# Substitution by substitution: a minibinder for a UspA domain-containing protein

The target is a UspA domain-containing protein from Bacteriovoracales.

Target sequence: MKKIVLFSQLEEESLNQLKKIGTHMNVADFEFHLVHCHKIQVYMNELSLYSYPSEEQFEEMKKATDNILKQFANEMGLKHFHVHSFLDSDPKDRCSTFLEDIDANLCVVATRGKKGLDGVFESSFANHMNKYAPCDVLALRPAK

Starting binder sequence: MKEQLEFIIGQLREILDHAAKHPKDKHRRQLDEIMELNRKAEELLDSADEGDDEGLRQVIALLKEVIKQIAAYRKDRRRN

This is the structural model for those sequences.
């Protein structure tokens, strides 16, 4: 069974964009991995070191993220799925490495489009995956 | 403080363990060196007594270096 990774920013707009995968495939045919990676920020001086999130804050963030992703997967009718919430200092690198970890066949990112003379703007996450992902990338654009 | 440092050491270890699953051969030595620095920070923290400001300064200095070297490793890996 081919493995498809859905990268989510958890915001309602980005989740709505990911729903468009159903127009491109029969979602029952694939093993899905729904991923969000939280960023850990470390603050340092000579005598102190703190992080955001703290351990307790991350525990709450993970519970909330797992619930959002699981609810999204159920609403999409995904038959085979796994939810992953990570914490990393470089979320983009962690996410592209995860694709290697599971031998993913496809990853899906939501992008933001902009009308105008400059054409389409892409998120830095989508740009990273287009350059470094070890698998094919499907970039979903805002609905017309 | 010690609990916060333990959390950060643990998160850095998790990052390094994931990196180690799929290293490119030319970067494995670099990764192993970073992993050793993080282990040294953990050992030093475990041996630090309450109120040992010098021990804590040493742990923080090691973790600053680990964080810096993780960023450098990821940059180098992406280029090669």
């Amino acid at each position: 069974m081919k493995k498809i990774v859905l990268f989510s920013q958890l915001e309602e707009e980005s989740l709505n964009q990911l729903k468009k995968i159903g127009t491109h495939m029969n979602v029952a045919d694939f093993e899905f991995h729904l991923v969000h990676c939280h960023k850990i920020q470390v603050y340092m001086n000579e005598l102190s070191l703190y992080s955001y999130p703290s351990e307790e804050q991350f525990e709450e963030m993970k519970k909330a993220t797992d619930n959002i992703l699981k609810q999204f997967a159920n609403e999409m009718g995904l038959k085979h799925f796994h939810v992953h919430s990570f914490l990393d200092s470089d979320p983009k690198d962690r996410c592209s490495t995860f694709l290697e970890d599971i031998d993913a066949n496809l990853c899906v990112v939501a992008t933001r489009g902009k009308k105008g003379l400059d054409g389409v703007f892409e998120s830095s996450f989508a740009n990273h995956m287009n350059k470094y992902a070890p698998c094919d990338v499907l970039a979903l654009r805002p609905a017309k | 403080m010690k609990e916060q440092l333990e959390f950060i050491i643990g998160q850095l270890r998790e990052i390094l363990d994931h990196a180690a699953k799929h290293p490119k051969d030319k970067h494995r030595r670099q990764l192993d060196e970073i992993m050793e620095l993080n282990r040294k920070a953990e050992e030093l923290l475990d041996s630090a007594d309450e109120g040992d400001d010098e021990g804590l300064r040493q742990v923080i200095a090691l973790l600053k270096e680990v964080i810096k070297q993780i960023a450098a490793y990821r940059k180098d890996r992406r280029r090669n």

All structures and binding outcomes here are computed predictions, not measurements.

## 1. What do I67M and R78F do together?

In the starting design, our first template, Ile67 in helix 3 rests against the target's Val42 and Met44. The binder's Arg78 forms salt bridges with target Asp90 and Asp93 and touches Tyr132.

Predicted affinity falls, so the template stays. Met67 keeps only Val42, while Phe78 lies against target Asp93 and Ser96. A phenyl ring is probably a poor partner for acidic side chains, though either substitution could be responsible.

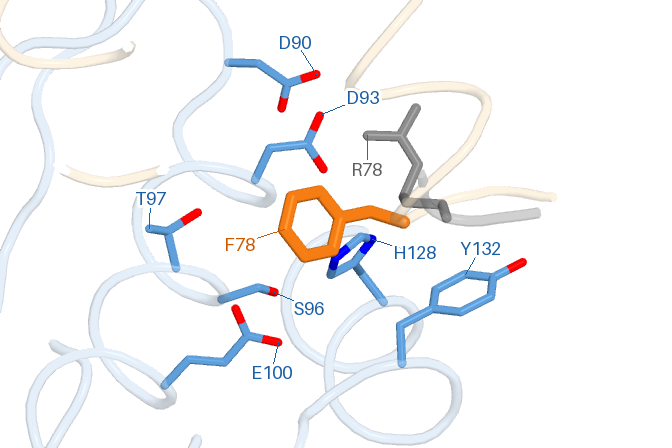
R78F, with the old side chain in gray, the new one in orange and target residues, including Asp90, Asp93 and Tyr132, in blue. These views use one predicted model apiece and draw its polar contacts as dashes; the text counts only contacts that most of the models share.

## 2. What happens with R74S?

The binder's Arg74, also in helix 3, makes salt bridges with the target's Asp88 and Asp93 and a hydrogen bond to Ser89.

The modelled interaction gets much weaker. Ser74 has no lasting contact with the target. Serine is short and uncharged, so it presumably can neither reach the aspartates nor balance their charge.

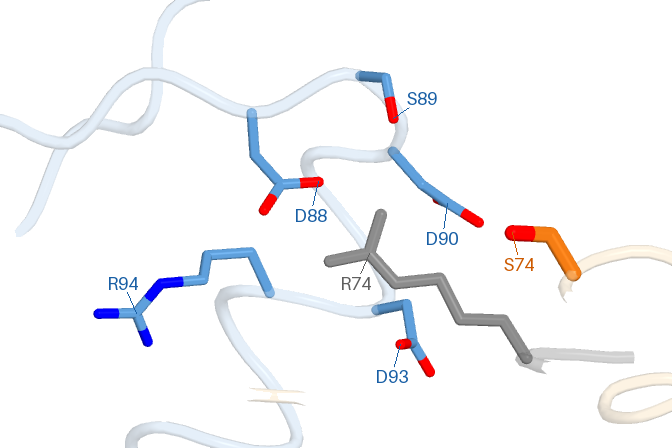
R74S beside target Asp88, Ser89 and Asp93.

## 3. How does R57H fare?

Arg57, earlier in the binder's helix 3, leans against Leu47 in a target loop.

Predicted affinity is about the same, and the template is kept. His57 only grazes Leu47, which suggests that close contact from this position contributes little.

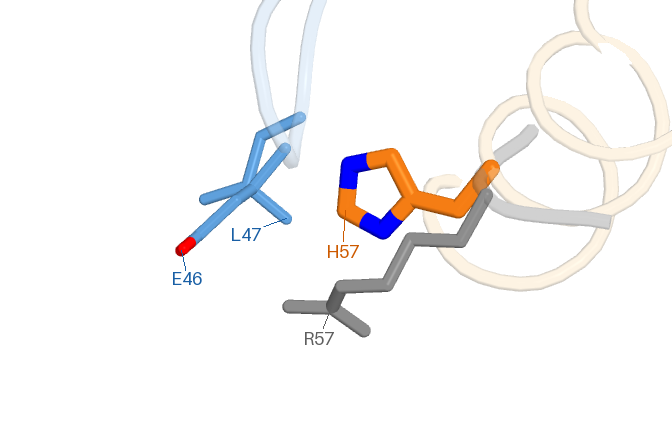
R57H near target Glu46 and Leu47.

## 4. What comes of pairing M1Q with R57M?

Met1, at the binder's N-terminus, touches the target's Ser48, next to the Leu47 that binder Arg57 meets.

The pair comes out level in the prediction and is not adopted. Gln1 still touches Ser48, and Met57 still touches Leu47. Both contacts seem able to accept side chains of quite different polarity.

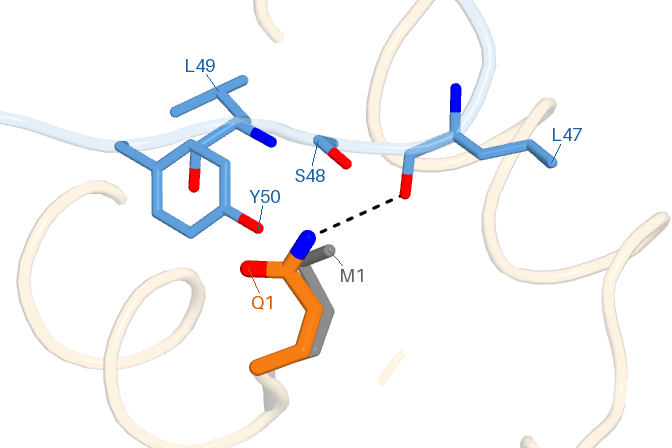
M1Q with target Leu47, Ser48, Leu49 and Tyr50.

## 5. What is the effect of I60A with R74T?

Ile60 in the binder's helix 3 sits against the target's Leu47, Ser48 and Leu49, while binder Arg74 bridges Asp88 and Asp93.

This variant is far inferior by the score. Ala60 just brushes Leu49, and Thr74 touches Asp93 without a salt bridge. Given round 2, losing the arginine could be enough to explain this, although the reduced hydrophobic contact may add to it.

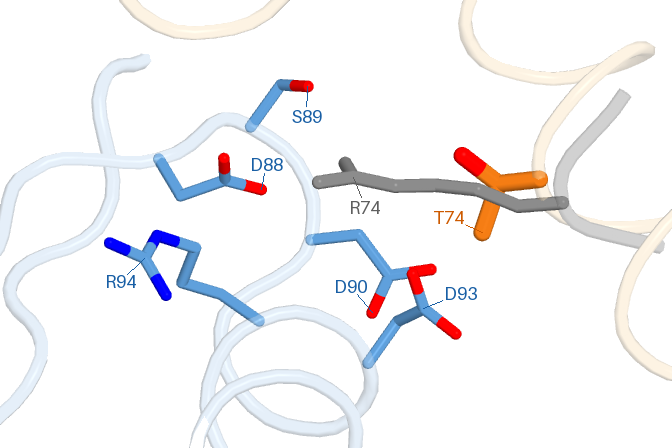
R74T among target Asp88, Asp90 and Asp93.

## 6. Where do Q4I and R74Y lead?

Gln4 in the binder's helix 1 makes only glancing contact with target Leu49 and Tyr50. Binder Arg74 faces the aspartates, and here it becomes aromatic.

Predicted affinity falls sharply. The binder cannot be placed reliably on the target, so its new contacts are unknown. Tyrosine has length but no positive charge, a plausible cause that cannot be separated from the effect of Q4I.

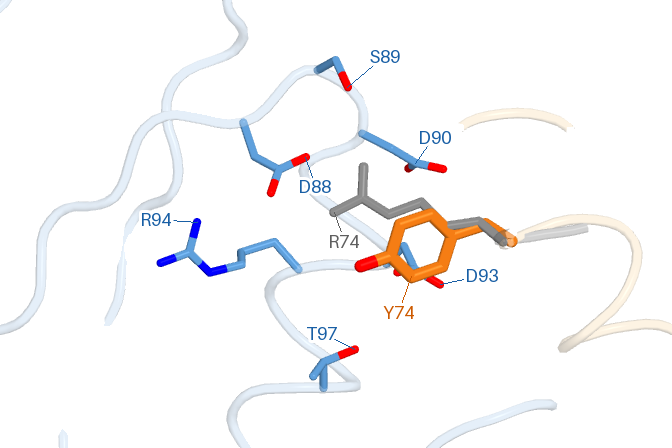
R74Y, laid onto the template's pose, near target Asp88, Asp93 and Arg94.

## 7. How do K64Y and R74H compare with the template?

Lys64 in the binder's helix 3 lies against target Met44, and binder Arg74 pairs with Asp88 and Asp93.

The variant comes out far behind in the prediction, again without a trustworthy binding geometry. Histidine is shorter than arginine and mostly uncharged at neutral pH, so it is unlikely to replace those salt bridges. The part played by Tyr64 is unknown.

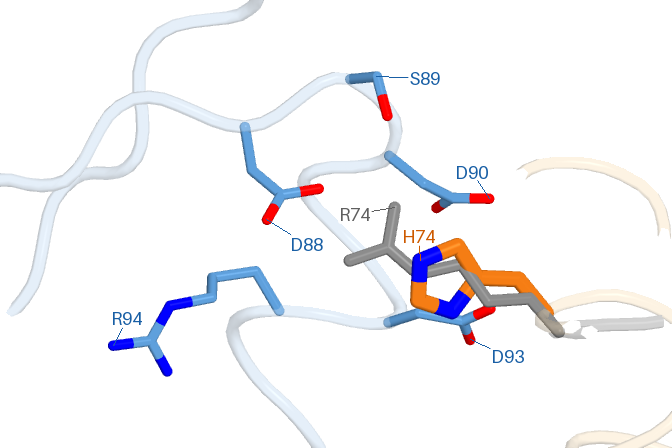
R74H with target Asp88, Ser89 and Asp93.

## 8. What does E14I change?

Glu14 in the binder's helix 1 has only a faint contact with the target's Arg94.

The substitution is expected to reduce affinity. Ile14 makes no steady contact, and elsewhere binder Leu63 loses target Leu49 and binder Ile67 loses target Met44. These small shifts do not clearly explain the result.

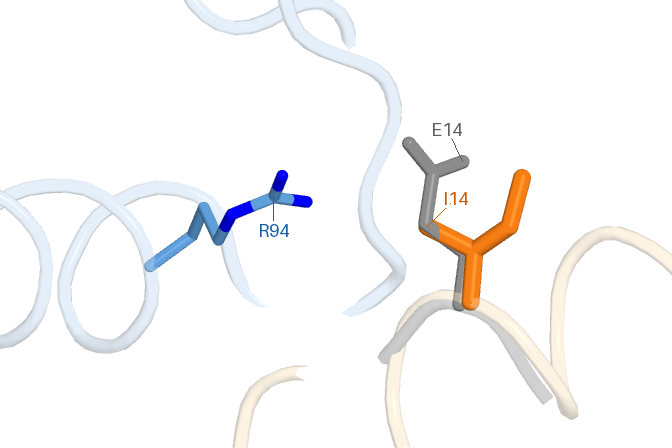
E14I next to target Arg94.

## 9. What follows from R74E and R77K?

Binder Arg74 pairs with target Asp88 and Asp93. One helical turn along, Arg77 forms a salt bridge with target Glu100.

The modelled interaction gets far weaker, and no dependable arrangement of the complex emerges. Lys77 preserves a positive charge, whereas Glu74 would bring a negative one to an acidic patch. Repulsion is a reasonable inference, on top of the loss of Arg74, but neither change is tested alone.

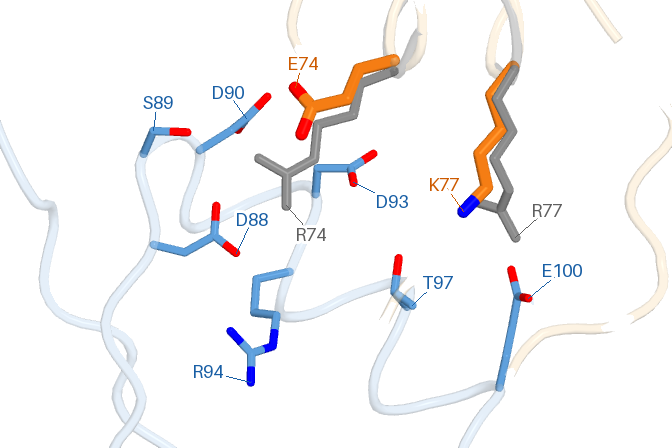
R74E and R77K, laid onto the template's pose, with target Asp88, Asp93 and Glu100.

## 10. How does M1Q combine with R78N?

The binder's Met1 touches target Ser48, and its Arg78 engages target Asp90, Asp93 and Tyr132.

Predicted affinity holds roughly steady, and the template stands. Gln1 skims Ser48, while Asn78 hydrogen bonds to Asp93 and keeps Tyr132. Binder Arg77 also moves its salt bridge from target Glu100 to Asp93. These polar contacts may make up for the salt bridges Arg78 supplied.

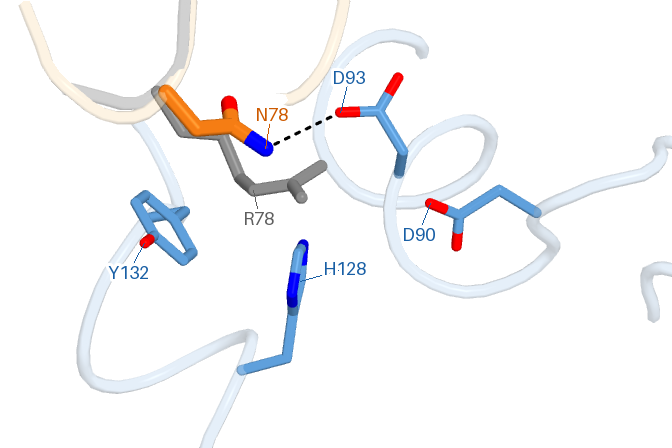
R78N with target Asp90, Asp93, His128 and Tyr132.

## 11. What happens with I8V?

Ile8 in the binder's helix 1 lies along a target strand, touching Leu49, Tyr50 and Ser51. Valine is similarly branched but one carbon smaller.

Predicted affinity rises, and this design becomes the template. Val8 sits against target Val42 and Leu49. Helix 3 contacts shift too: binder Asp53 gains target Leu47, and binder Ile60 trades Leu49 for Met44. The smaller side chain may let the binder settle more comfortably on this hydrophobic surface.

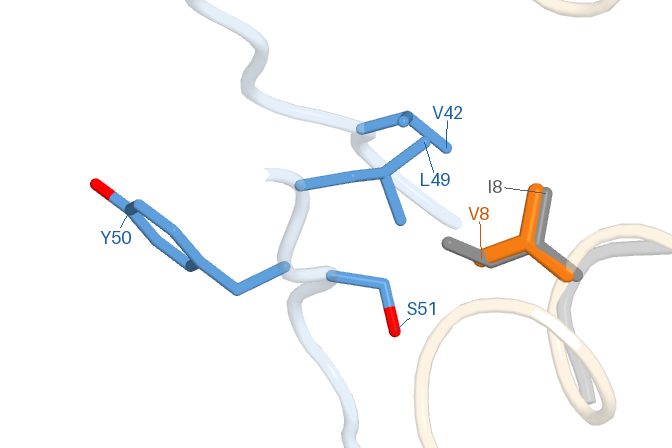
I8V with target Val42, Leu49, Tyr50 and Ser51.

## 12. What do M1Y and R74T do to the new template?

With Val8 in place, binder Met1 still meets target Ser48, and binder Arg74 bridges Asp88 and Asp93 while touching Asp90.

The pair is expected to reduce affinity greatly. The binder's position is too uncertain for contacts to be read. Removing Arg74 is again the likely cause, though Tyr1 may contribute.

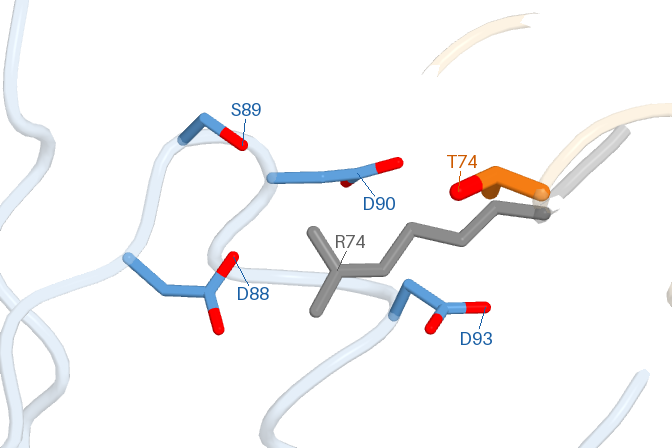
R74T, laid onto the template's pose, beside target Asp88, Asp90 and Asp93.

## 13. What comes of Q11V with H22I?

Gln11 in the binder's helix 1 touches the target's Ile40 and Leu87. His22, in the loop after that helix, contacts target Glu100 and hydrogen bonds to Asp101.

The modelled interaction gets stronger, and both substitutions join I8V in the template. Val11 keeps Ile40 and Leu87, nonpolar neighbors that plausibly suit valine better than glutamine. Ile22 gives up the hydrogen bond but touches target Thr97 as well as Glu100 and Asp101. Nearby, binder His18 gains target Phe98, and binder Lys21 reaches Asp101. Either substitution, or both, could account for the gain.

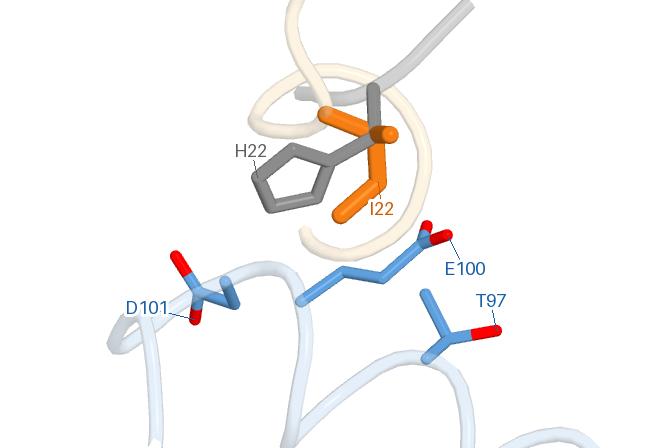
H22I with target Thr97, Glu100 and Asp101.

## 14. How do E14K and H18Y fare?

Binder Glu14 grazes target Arg94. His18, a turn further along helix 1, hydrogen bonds to Arg94 and rests on the target helix at Thr97, Phe98 and Asp101.

The variant is about equal by the score and is not carried forward. Lys14 finds no stable partner. Tyr18 covers the same residues as histidine but hydrogen bonds to Asp101 instead, perhaps an even exchange.

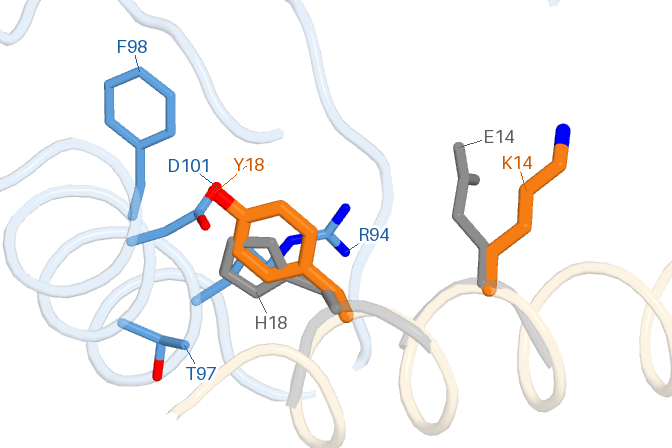
H18Y and E14K with target Arg94, Thr97, Phe98 and Asp101.

## 15. What is the effect of D53S with I67E?

In the binder's helix 3, Asp53 touches target Leu47 and Ile67 touches target Val42.

Predicted affinity falls steeply. Ser53 loses steady contact with the target, and Glu67 stays against Val42, which binder Val8 no longer reaches. A carboxylate is costly to strip of water against a nonpolar surface, making I67E the likelier cause, although it is not tested alone.

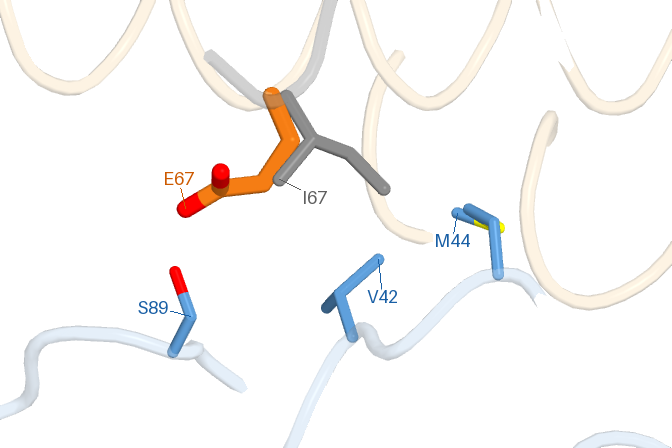
I67E near target Val42, Met44 and Ser89.

## 16. Where do E14Q and D53Y lead?

Binder Glu14 is marginally in contact with target Arg94, and binder Asp53 sits against target Leu47.

The modelled interaction is essentially unchanged, so the template remains. Gln14 has no persistent contact, Tyr53 only brushes Leu47, and binder Arg57 loses a salt bridge to target Glu46. These contacts appear to matter little, which fits the suspicion about Glu67 in round 15.

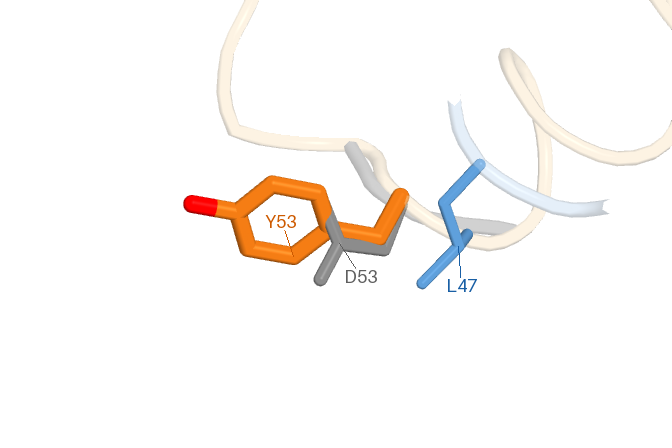
D53Y beside target Leu47.

## 17. What do F7I and R77L do together?

Phe7 in the binder's helix 1 lies against target Ser54, Glu55 and Leu87. In this template, binder Arg77 only skims target Asp93 and Thr97.

The variant comes out far behind in the prediction, with no reliable placement on the target. Isoleucine may fail to cover the surface the ring does, or Leu77 may remove useful positive charge near the acidic patch. This round cannot distinguish the two.

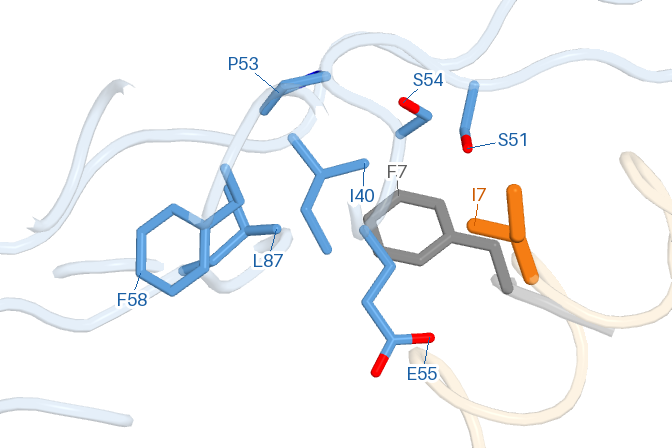
F7I with target residues including Ser54, Glu55, Phe58 and Leu87.

## What does this target want from a binder?

The best design is the template from round 13. It carries I8V, Q11V and H22I, and its predicted affinity is far above that of the starting design.

Final binder sequence: MKEQLEFVIGVLREILDHAAKIPKDKHRRQLDEIMELNRKAEELLDSADEGDDEGLRQVIALLKEVIKQIAAYRKDRRRN

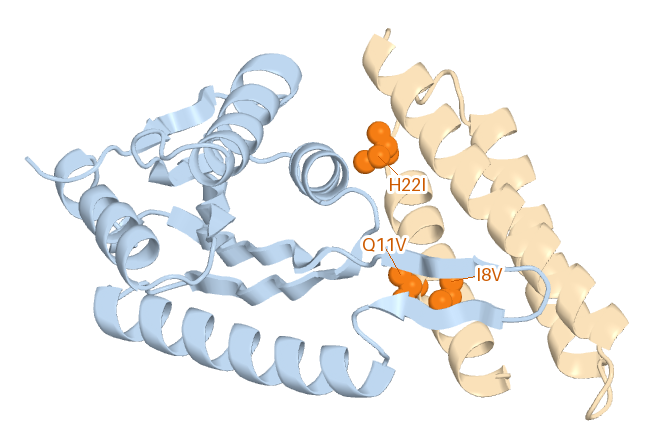
The final complex, with the target in pale blue, the binder in pale orange and side chains that differ from the start as orange spheres.

Above all, the predictions favor arginine at binder position 74, reaching the target's Asp88 and Asp93. Every variant lacking it falls far behind, including R74S on its own. Position 78 seems more forgiving: asparagine there is part of a neutral pair, although phenylalanine is part of a losing one.

Across the target's hydrophobic surface, formed by Ile40, Val42, Met44, Leu49 and Leu87, the predictions favor branched nonpolar side chains: the binder's Val8, Val11, Ile60 and Ile67. Only the benefit of Val8 is shown in isolation. Along the target helix from Arg94 to Asp101, the favored design places His18, where tyrosine also appears acceptable, and Ile22. Binder positions 1, 53 and 57 tolerate some variety without a predicted gain.

The predictions argue against replacing Arg74, putting isoleucine at position 14 and, probably, putting a negative charge at position 67. They also favor keeping the binder's Phe7 and Arg77 until their separate contributions are known.